The binder covers a patch of Fasciola pyroglutamyl-peptidase I built mostly from loops and strands, where aromatic and other nonpolar side chains lie among serines, glutamines and histidines.

Target sequence: MLDTSGKNTALIVVTGFGPFGEITTNSSSVAVEELKALWNANVELAQSSLRLSTVTQIPVTYKAVGKVVDEIWNENPTLVIHVGVDQSASAITLEQQAFNHSYSMPDACGLLCDRAGFCLSEGCDSLFCGLDLSRTVDHLNELGFKAQLSSFPGLYLCGYIYYRSLSKHHEKVAFVHVPPIGTSFSAQYLARALFEIILDLAQQRGVTVPMIQFNSEI

The starting design is a helical minibinder of 89 residues: SEELEKKQEKFAKTLLKAYEKNGKDPKKLLAALKKKYGSNEFFSDHDAIELLGVSHVFADGEIGKKQLKAYFERSKIAREALKAFAKAD

The predicted pose of the binder on its target:
């Protein structure tokens, strides 16, 4: 339990992507910005050891992702959650692994991955999340969210950022794919799901998490 | 040509349907592809995962028709997969 004197502060970093392809507004950044607002309004969290930092509008480029990952991990966070949109998803999706290879598409700036499609020059073909994501998914479903696990995070910048972070600390990072904001999923719905994911994963990291109750607005 | 682009788009959509039919599990998809197209050589694990990844980013709208076409132009394995897929259908 880490609960006092600044040295017990648990830094949680949550990221979202900016525009790409035909997507002018990325639901991942919108959801993370809504999460920030929800978090800052919570009195119990303000009195806790948990501190939230968000990095939104990350350019969908190999260079920007590499820089952001290095900057995040230099801050020695307790937990990192990368959030991306999956336009075809119908549920909150927690990704169990990422691949070190097959990044064959040009990024948003038209540039190919430097390392012939490998995320890192040396590394395992795949890396697995060291957190118990099935527990988190079960918790979300018990609360009334649509949530699922996935073994394929994609082979674009979502997979790329996840592999990079897993290679730093596989026990401290998760990736969440969110469905697009629209008639089926509101920004508030997604932000509330992310909020619950943070609390469960922070607890798995050994952080004392305050009891938080929401109105029944799922 | 426009006909070739349509075949490339159809390939991407069909590969994703096969992925979904195989429980959204890349290993099961790979096994199904090897069985259908040849168990011993056509697709390494990396090749199958790459083709699935490109198909997914196209279907999600992260890349368009021009980028998909460019991928098939620069990737021998993608062209071989497209030929094998066209024969089996």
């Amino acid at each position: 339990m880490l609960d006092t004197s600044g040295k017990n502060t648990a830094l949680i970093v949550v990221t979202g992507f900016g525009p790409f392809g035909e997507i002018t507004t990325n639901s991942s950044s919108v959801a993370v910005e809504e999460l920030k607002a929800l978090w800052n309004a919570n009195v119990e969290l303000a009195q806790s050891s948990l501190r939230l930092s968000t990095v939104t509008q990350i350019p969908v480029t190999y260079k920007a992702v590499g820089k952001v990952v290095d900057e995040i991990w230099n801050e020695n966070p307790t937990l990192v959650i990368h959030v991306g949109v999956d336009q075809s998803a119908s549920a909150i999706t927690l990704e169990q692994q990422a691949f070190n290879h097959s990044y064959s598409m040009p990024d948003a700036c038209g540039l190919l991955c430097d390392r012939a499609g490998f995320c890192l020059s040396e590394g395992c073909d795949s890396l697995f999340c060291g957190l118990d994501l099935s527990r988190t998914v079960d918790h979300l479903n018990e609360l009334g969210f649509k949530a699922q696990l996935s073994s394929f995070p994609g082979l674009y910048l979502c997979g790329y950022i996840y592999y990079r972070s897993l290679s730093k600390h596989h026990e401290k990072v998760a990736f969440v794919h969110v469905p697009p904001i629209g008639t089926s999923f509101s920004a508030q719905y997604l932000a509330r799901a992310l909020f619950e994911i943070i609390l469960d994963l922070a607890q798995q990291r050994g952080v004392t998490v305050p009891m938080i109750q929401f109105n029944s607005e799922i | 040509s426009e006909e070739l682009e349509k075949k490339q788009e159809k390939f991407a959509k069909t590969l994703l349907k096969a992925y979904e039919k195989n429980g959204k599990d890349p290993k099961k998809l790979l096994a199904a592809l090897k069985k259908k197209y040849g168990s011993n050589e056509f697709f390494s694990d990396h090749d199958a995962i790459e083709l699935l990844g490109v198909s997914h980013v196209f279907a999600d709208g992260e890349i368009g028709k021009k980028q998909l076409k460019a991928y098939f132009e620069r990737s021998k394995i993608a062209r071989e997969a497209l030929k094998a897929f066209a024969k089996a259908d």

Nothing here is measured: the structures are predicted, and each effect on binding is a computed judgment of the modelled interface. Every step mutates the running best, initially the starting design, and mutations always refer to the binder.

Problem 1. Binder Y19, in helix 1, rests on target F152, and binder loop residue E62 lies against target F20 and Y156. What does Y19G+E62Q do?

Solution. Predicted binding is about the same, so the starting design stays. G19 has no steady target contact, Q62 keeps both aromatic partners, and binder D60 gains a hydrogen bond to the backbone of target Q87. Neither the ring nor the charge appears essential here, though the effects could offset each other.

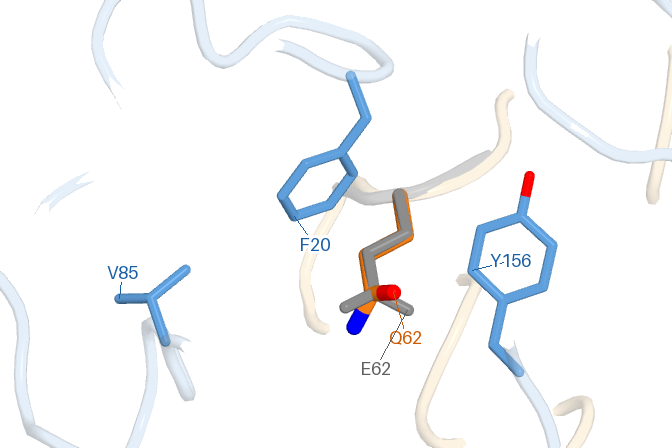
E62Q near target F20, V85 and Y156, with the old side chain gray, the new one orange and target residues blue. Only one of the repeated predictions is pictured each time, with dashes for its possible hydrogen bonds; the text counts only contacts that most of the models share.

Problem 2. Binder E50, in helix 3, meets target S102 and S104, while binder Q67, in helix 4, grazes target M105. How does E50R+Q67G fare?

Solution. The predicted effect is negative, and the pair is dropped. The binder cannot be placed reliably, so its contacts are unknown. The charge reversal could be responsible, as could a glycine that loosens helix 4.

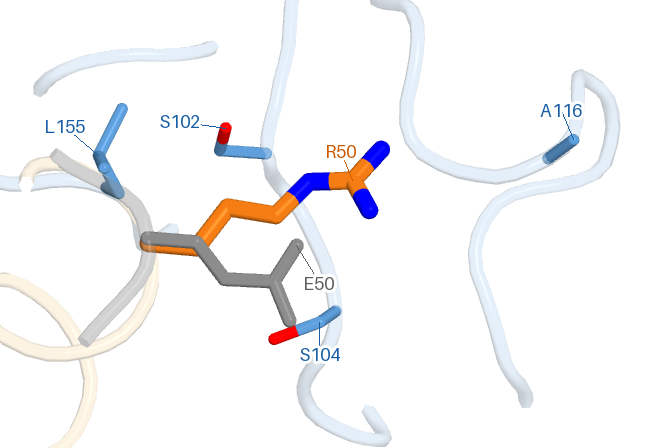
E50R, with the variant laid onto the earlier design's pose, near target S102, S104, A116 and L155.

Problem 3. Binder D60, in helix 3, touches target Q87 and sits close to the like charge of target D86. What follows from D60N?

Solution. Predicted binding is stronger, and D60N enters the running best. N60 still touches target Q87 and hydrogen bonds to target D86 and S88, while binder Y71 gains contact with target S104. The neutral amide probably replaces repulsion between two acids with a hydrogen bond donor of similar size.

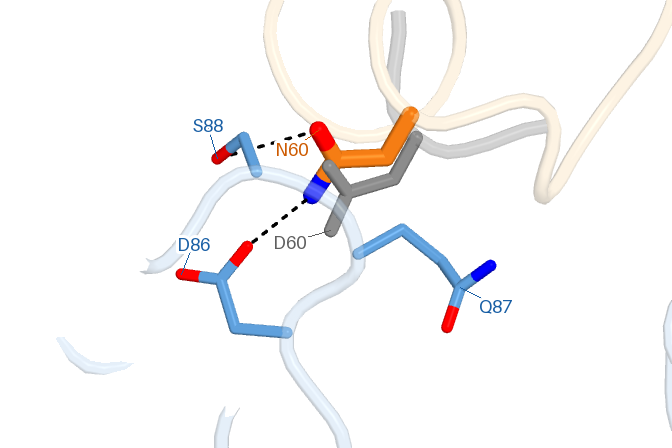
D60N beside target D86, Q87 and S88.

Problem 4. In binder helix 3, L52 leans on target F152 and V54 on target M105. What is the effect of L52Y+V54N?

Solution. The pair is predicted to destabilize the complex and is discarded. Both positions keep their partners, N54 hydrogen bonds to the backbone of target S102, and binder R74 reaches target L112. However, binder E50 loses target S104 and binder H56 loses target F152. A polar amide may suit the methionine poorly, or the bulkier tyrosine may disturb nearby packing.

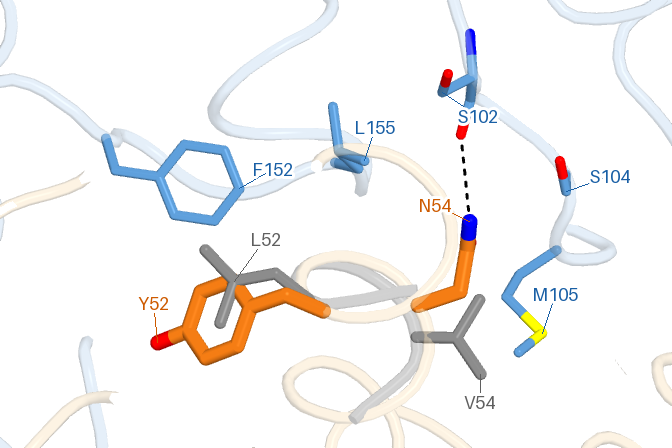
L52Y+V54N with target S102, S104, M105, F152 and L155.

Problem 5. Binder P26, in helix 2, sits against target F152. Does P26I change predicted binding?

Solution. The predicted effect is neutral, and the running best keeps proline. I26 makes a backbone hydrogen bond to target S151, plausibly because isoleucine has the backbone NH that proline lacks. Losses elsewhere may cancel this: binder H46 gives up its hydrogen bond to target D125, and binder E50 and Y71 part from target S104.

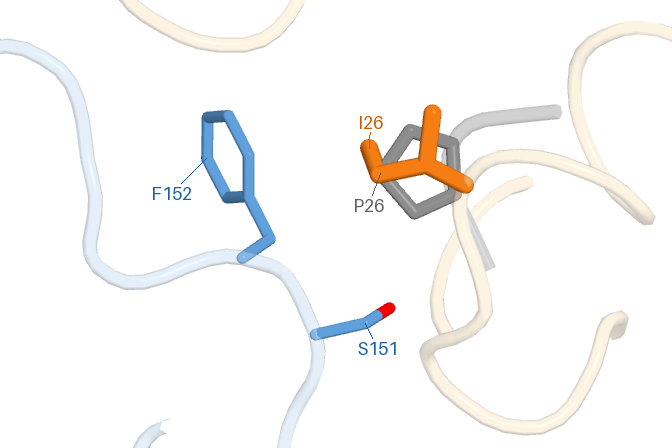
P26I beside target S151 and F152.

Problem 6. Binder N60 hydrogen bonds to target D86 and S88 and touches target Q87. What happens with N60M?

Solution. Predicted binding is weaker, so asparagine stays. M60 lies against target D86 without either hydrogen bond, and binder Y71 loses target S104. In this setting, nonpolar contact apparently fails to repay the lost polar bonds.

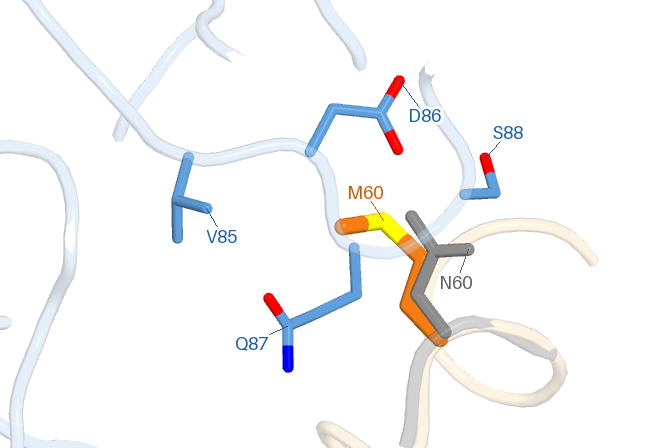
N60M with target V85, D86, Q87 and S88.

Problem 7. Binder H56, in helix 3, contacts target F152. What does H56L bring?

Solution. Predicted binding is essentially unchanged, and the mutation is not adopted. L56 also contacts target F152, suggesting that an aliphatic side chain can stand in for the ring. Elsewhere, binder N60 loses its hydrogen bond to target S88, and binder Y71 leaves target S104.

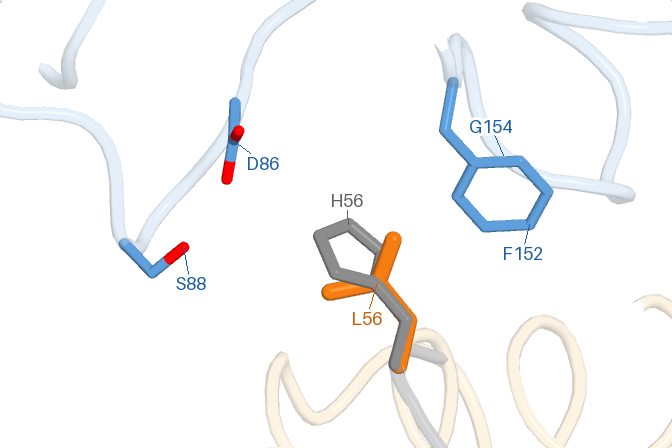
H56L with target D86, S88, F152 and G154.

Problem 8. Binder I49, in helix 3, nestles among target F99, H101 and L155, and binder N60 bonds to target D86 and S88. How does I49V+N60I compare?

Solution. Its predicted effect is negative, and the running best stands. V49 keeps the same partners, and binder H46 gains a backbone hydrogen bond to target S102, but I60 merely rests on target S88. The lost hydrogen bonds at position 60 are a likely cause, although the smaller valine may also fit less snugly.

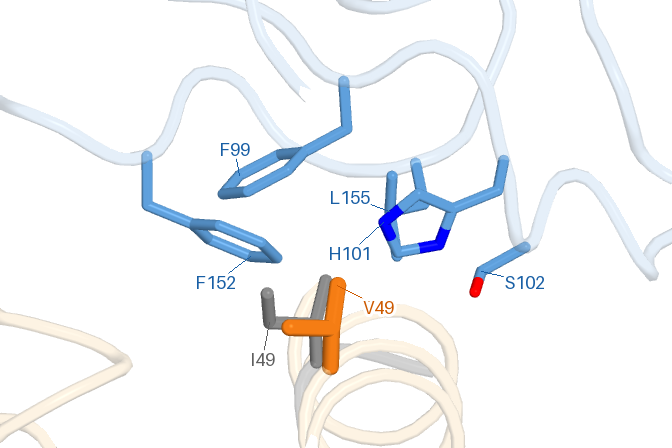
I49V among target F99, H101, S102, F152 and L155.

Problem 9. Binder loop residue G61 brushes target G21 and E22, while binder R74, in helix 4, hydrogen bonds to the backbone of target S104. What comes of G61R+R74M?

Solution. Predicted binding is far weaker, and neither mutation is kept. No dependable pose emerges to explain why. Methionine cannot reproduce the arginine's side-chain hydrogen bonding, and the loop may need the small size or flexibility of glycine.

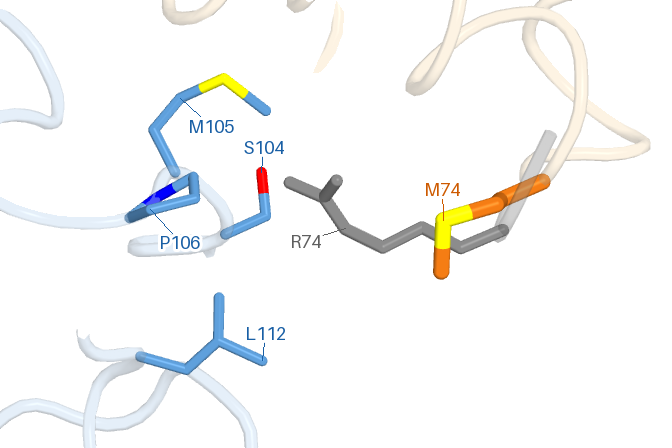
R74M near target S104, M105, P106 and L112.

Problem 10. Binder Y19 touches target F152, and binder E50 touches target S102 and S104. What does Y19S+E50N do?

Solution. It is predicted to destabilize the complex and is set aside. The binder adopts a different pose, with S19 lacking steady contact and N50 only skimming target F152, G154 and L155. Since losing Y19 is tolerated in step 1, E50 may help position the binder, but neither mutation is tested alone.

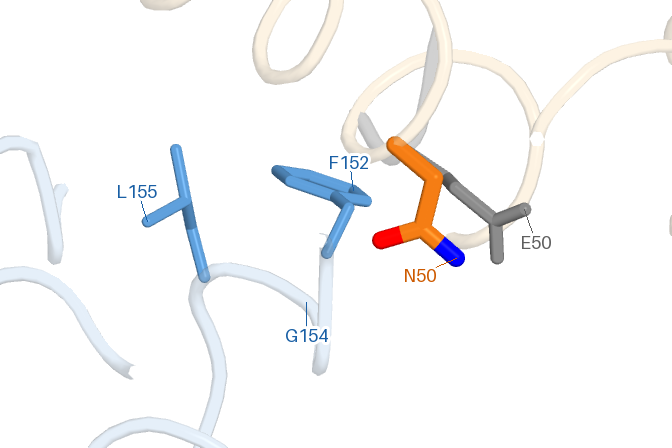
E50N, with the old binder laid onto the new pose, near target F152, G154 and L155.

Problem 11. Binder H56 lies on target F152, and binder N60 engages target D86, Q87 and S88. What is the result of H56L+N60M?

Solution. The predicted effect is positive, and both mutations join the running best. L56 contacts target F152 and G154. M60 fits against target D86 and H177, and its backbone hydrogen bonds to that of target Q87. Binder K24 forms a backbone-to-backbone bond with target S151, binder P26 reaches target F99, and binder V57 reaches target G154. Some contacts with target L155 and S104 are lost.

On the same background, H56L alone is neutral and N60M alone is unfavorable, so the predicted gain depends on the combination. About a helical turn apart, the two nonpolar side chains may let helix 3 settle differently.

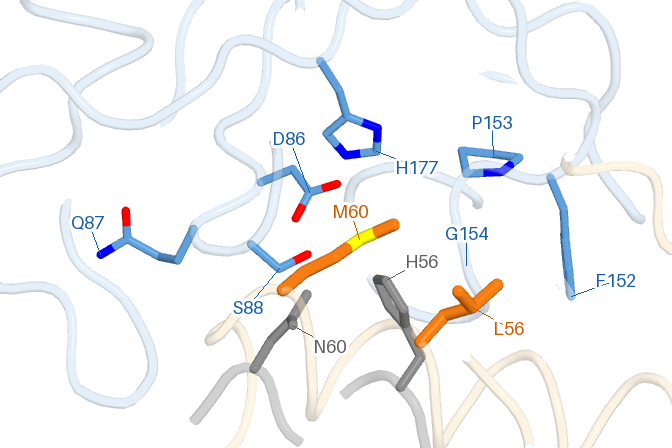
H56L+N60M with target D86, Q87, S88, F152, P153, G154 and H177.

Problem 12. Binder L56 covers target F152 and G154, and binder G61 lightly touches target I23 and Q87. How does L56V+G61V fare?

Solution. The pair is predicted to destabilize the complex greatly and is rejected. The binder's placement is too uncertain to read contacts. Valine may be too short at position 56 or too constrained for the loop, which also loses its glycine in step 9.

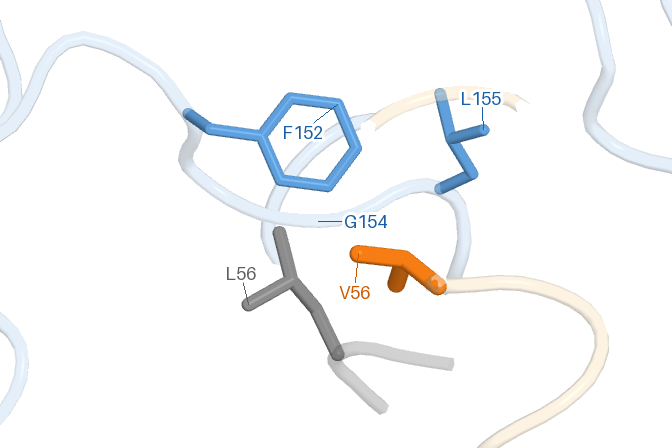
L56V near target F152, G154 and L155.

Problem 13. In binder helix 3, L56 meets target F152 and G154, while A59 just reaches target S88. What follows from L56D+A59V?

Solution. Predicted binding is much weaker, leaving the running best as it is. The pose shifts: D56 touches target F152 and hydrogen bonds to the backbone of target L155, while V59 grazes target Q87 and S88. Binder I49 and M60 gain contacts, but binder K24 loses its bond to target S151, and binder P26 leaves target F99 and F152. A charge on this nonpolar patch probably costs more than its hydrogen bond returns, though A59V may contribute.

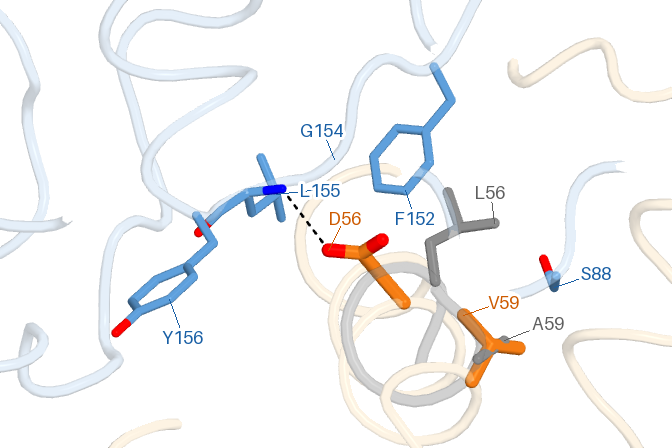
L56D+A59V with target S88, F152, G154, L155 and Y156.

Problem 14. Binder E50 now contacts target S102, and binder E62 lies against target F20 and Y156. What happens with E50G+E62V?

Solution. The predicted effect is strongly negative, so both glutamates stay. Without a trustworthy pose, contacts offer no explanation. Glycine may weaken helix 3, and valine may lack the reach of E62.

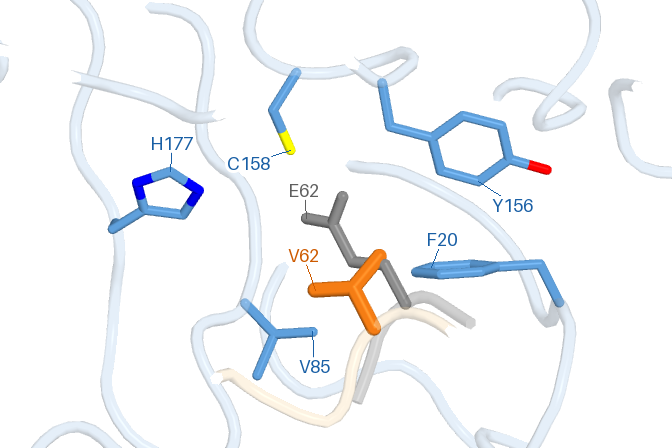
E62V near target F20, V85, Y156, C158 and H177.

Problem 15. In the binder loop, E62 touches target F20 and Y156, and I63 touches target M105 and Y156. What is the effect of E62Q+I63L?

Solution. Predicted binding is weaker, and the pair is not retained. L63 keeps the same partners, but Q62 trades the aromatic contacts for a hydrogen bond to the backbone of target V85. That trade may be the cost. E62Q keeps those contacts in step 1, so its behavior seems to depend on the accompanying residues.

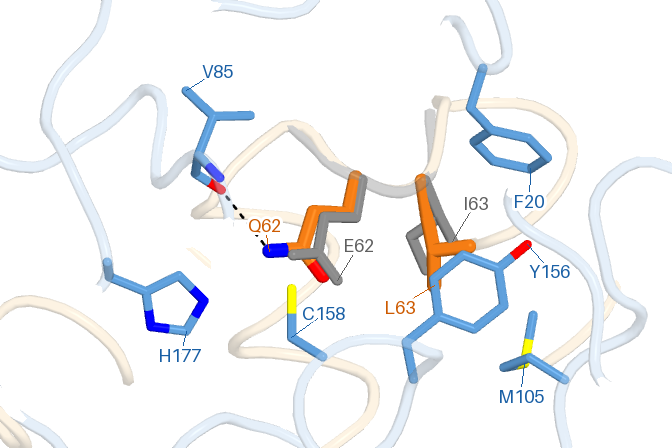
E62Q+I63L with target F20, V85, M105, Y156, C158 and H177.

Problem 16. Binder P26 now touches target F99, S151 and F152, and binder V54 rests on target M105. What does P26I+V54I do?

Solution. Predicted binding is far stronger, and this becomes the running best. I26 lies against target F99 and F152 and makes a backbone hydrogen bond to target S151, while I54 stays on target M105. Binder K24 adds a backbone hydrogen bond to target S151, and binder Q67 settles onto target M105. A freed backbone NH and fuller nonpolar packing may both help. P26I is neutral in step 5, but on a different background, so neither mutation can take sole credit.

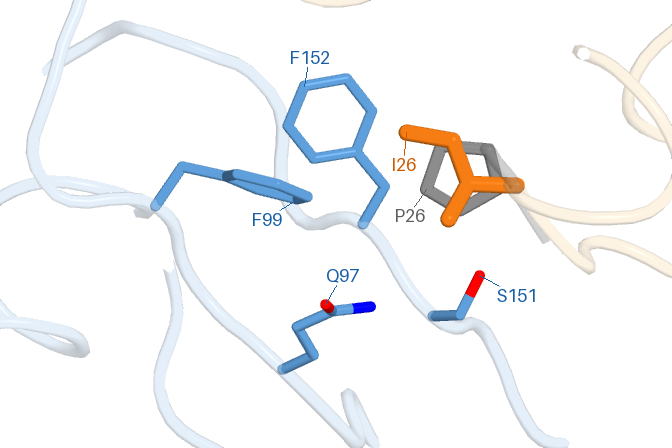
P26I with target Q97, F99, S151 and F152.

The best design overall carries P26I+V54I+H56L+D60M relative to the start. Its predicted binding is far stronger, and its interface is modelled with confidence.

Final sequence: SEELEKKQEKFAKTLLKAYEKNGKDIKKLLAALKKKYGSNEFFSDHDAIELLGISLVFAMGEIGKKQLKAYFERSKIAREALKAFAKAD

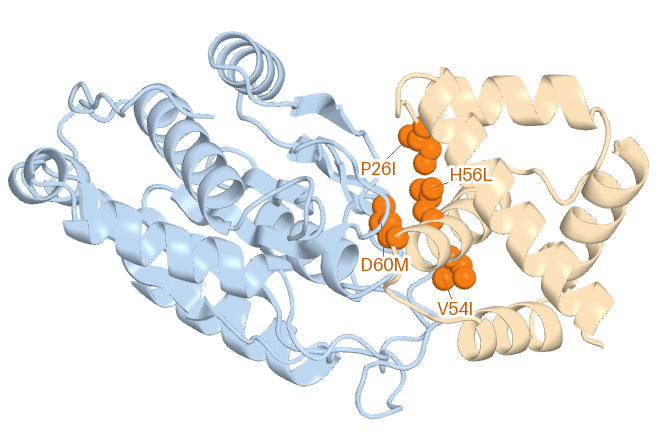
The whole final complex, with the target pale blue, the binder pale orange and the side chains that differ from the start as orange spheres.

The predictions favor a binder that covers two nonpolar areas of this target. Binder Y19, I26, I49, L52 and L56 surround target F152, with I26 and I49 also reaching target F99. Binder I54, I63, Q67 and Y71 gather on target M105, and binder V57 covers nearby target G154 and Y156. Sizeable aliphatic side chains suit positions 26, 54 and 56. Hydrogen bonds supplement this packing, from the backbones of binder K24 and I26 to target S151 and from binder R74 to the backbone of target S104.

Opposite target D86, the predictions favor a neutral residue at binder position 60: asparagine when position 56 is histidine or, better, methionine paired with L56. They also favor keeping binder E50, G61, E62 and R74, and avoiding aspartate or valine at 56 and asparagine at 54, although these cautions all rest on paired mutations. Above all, they favor hydrogen bonds that come with the nonpolar packing intact over those gained at its expense.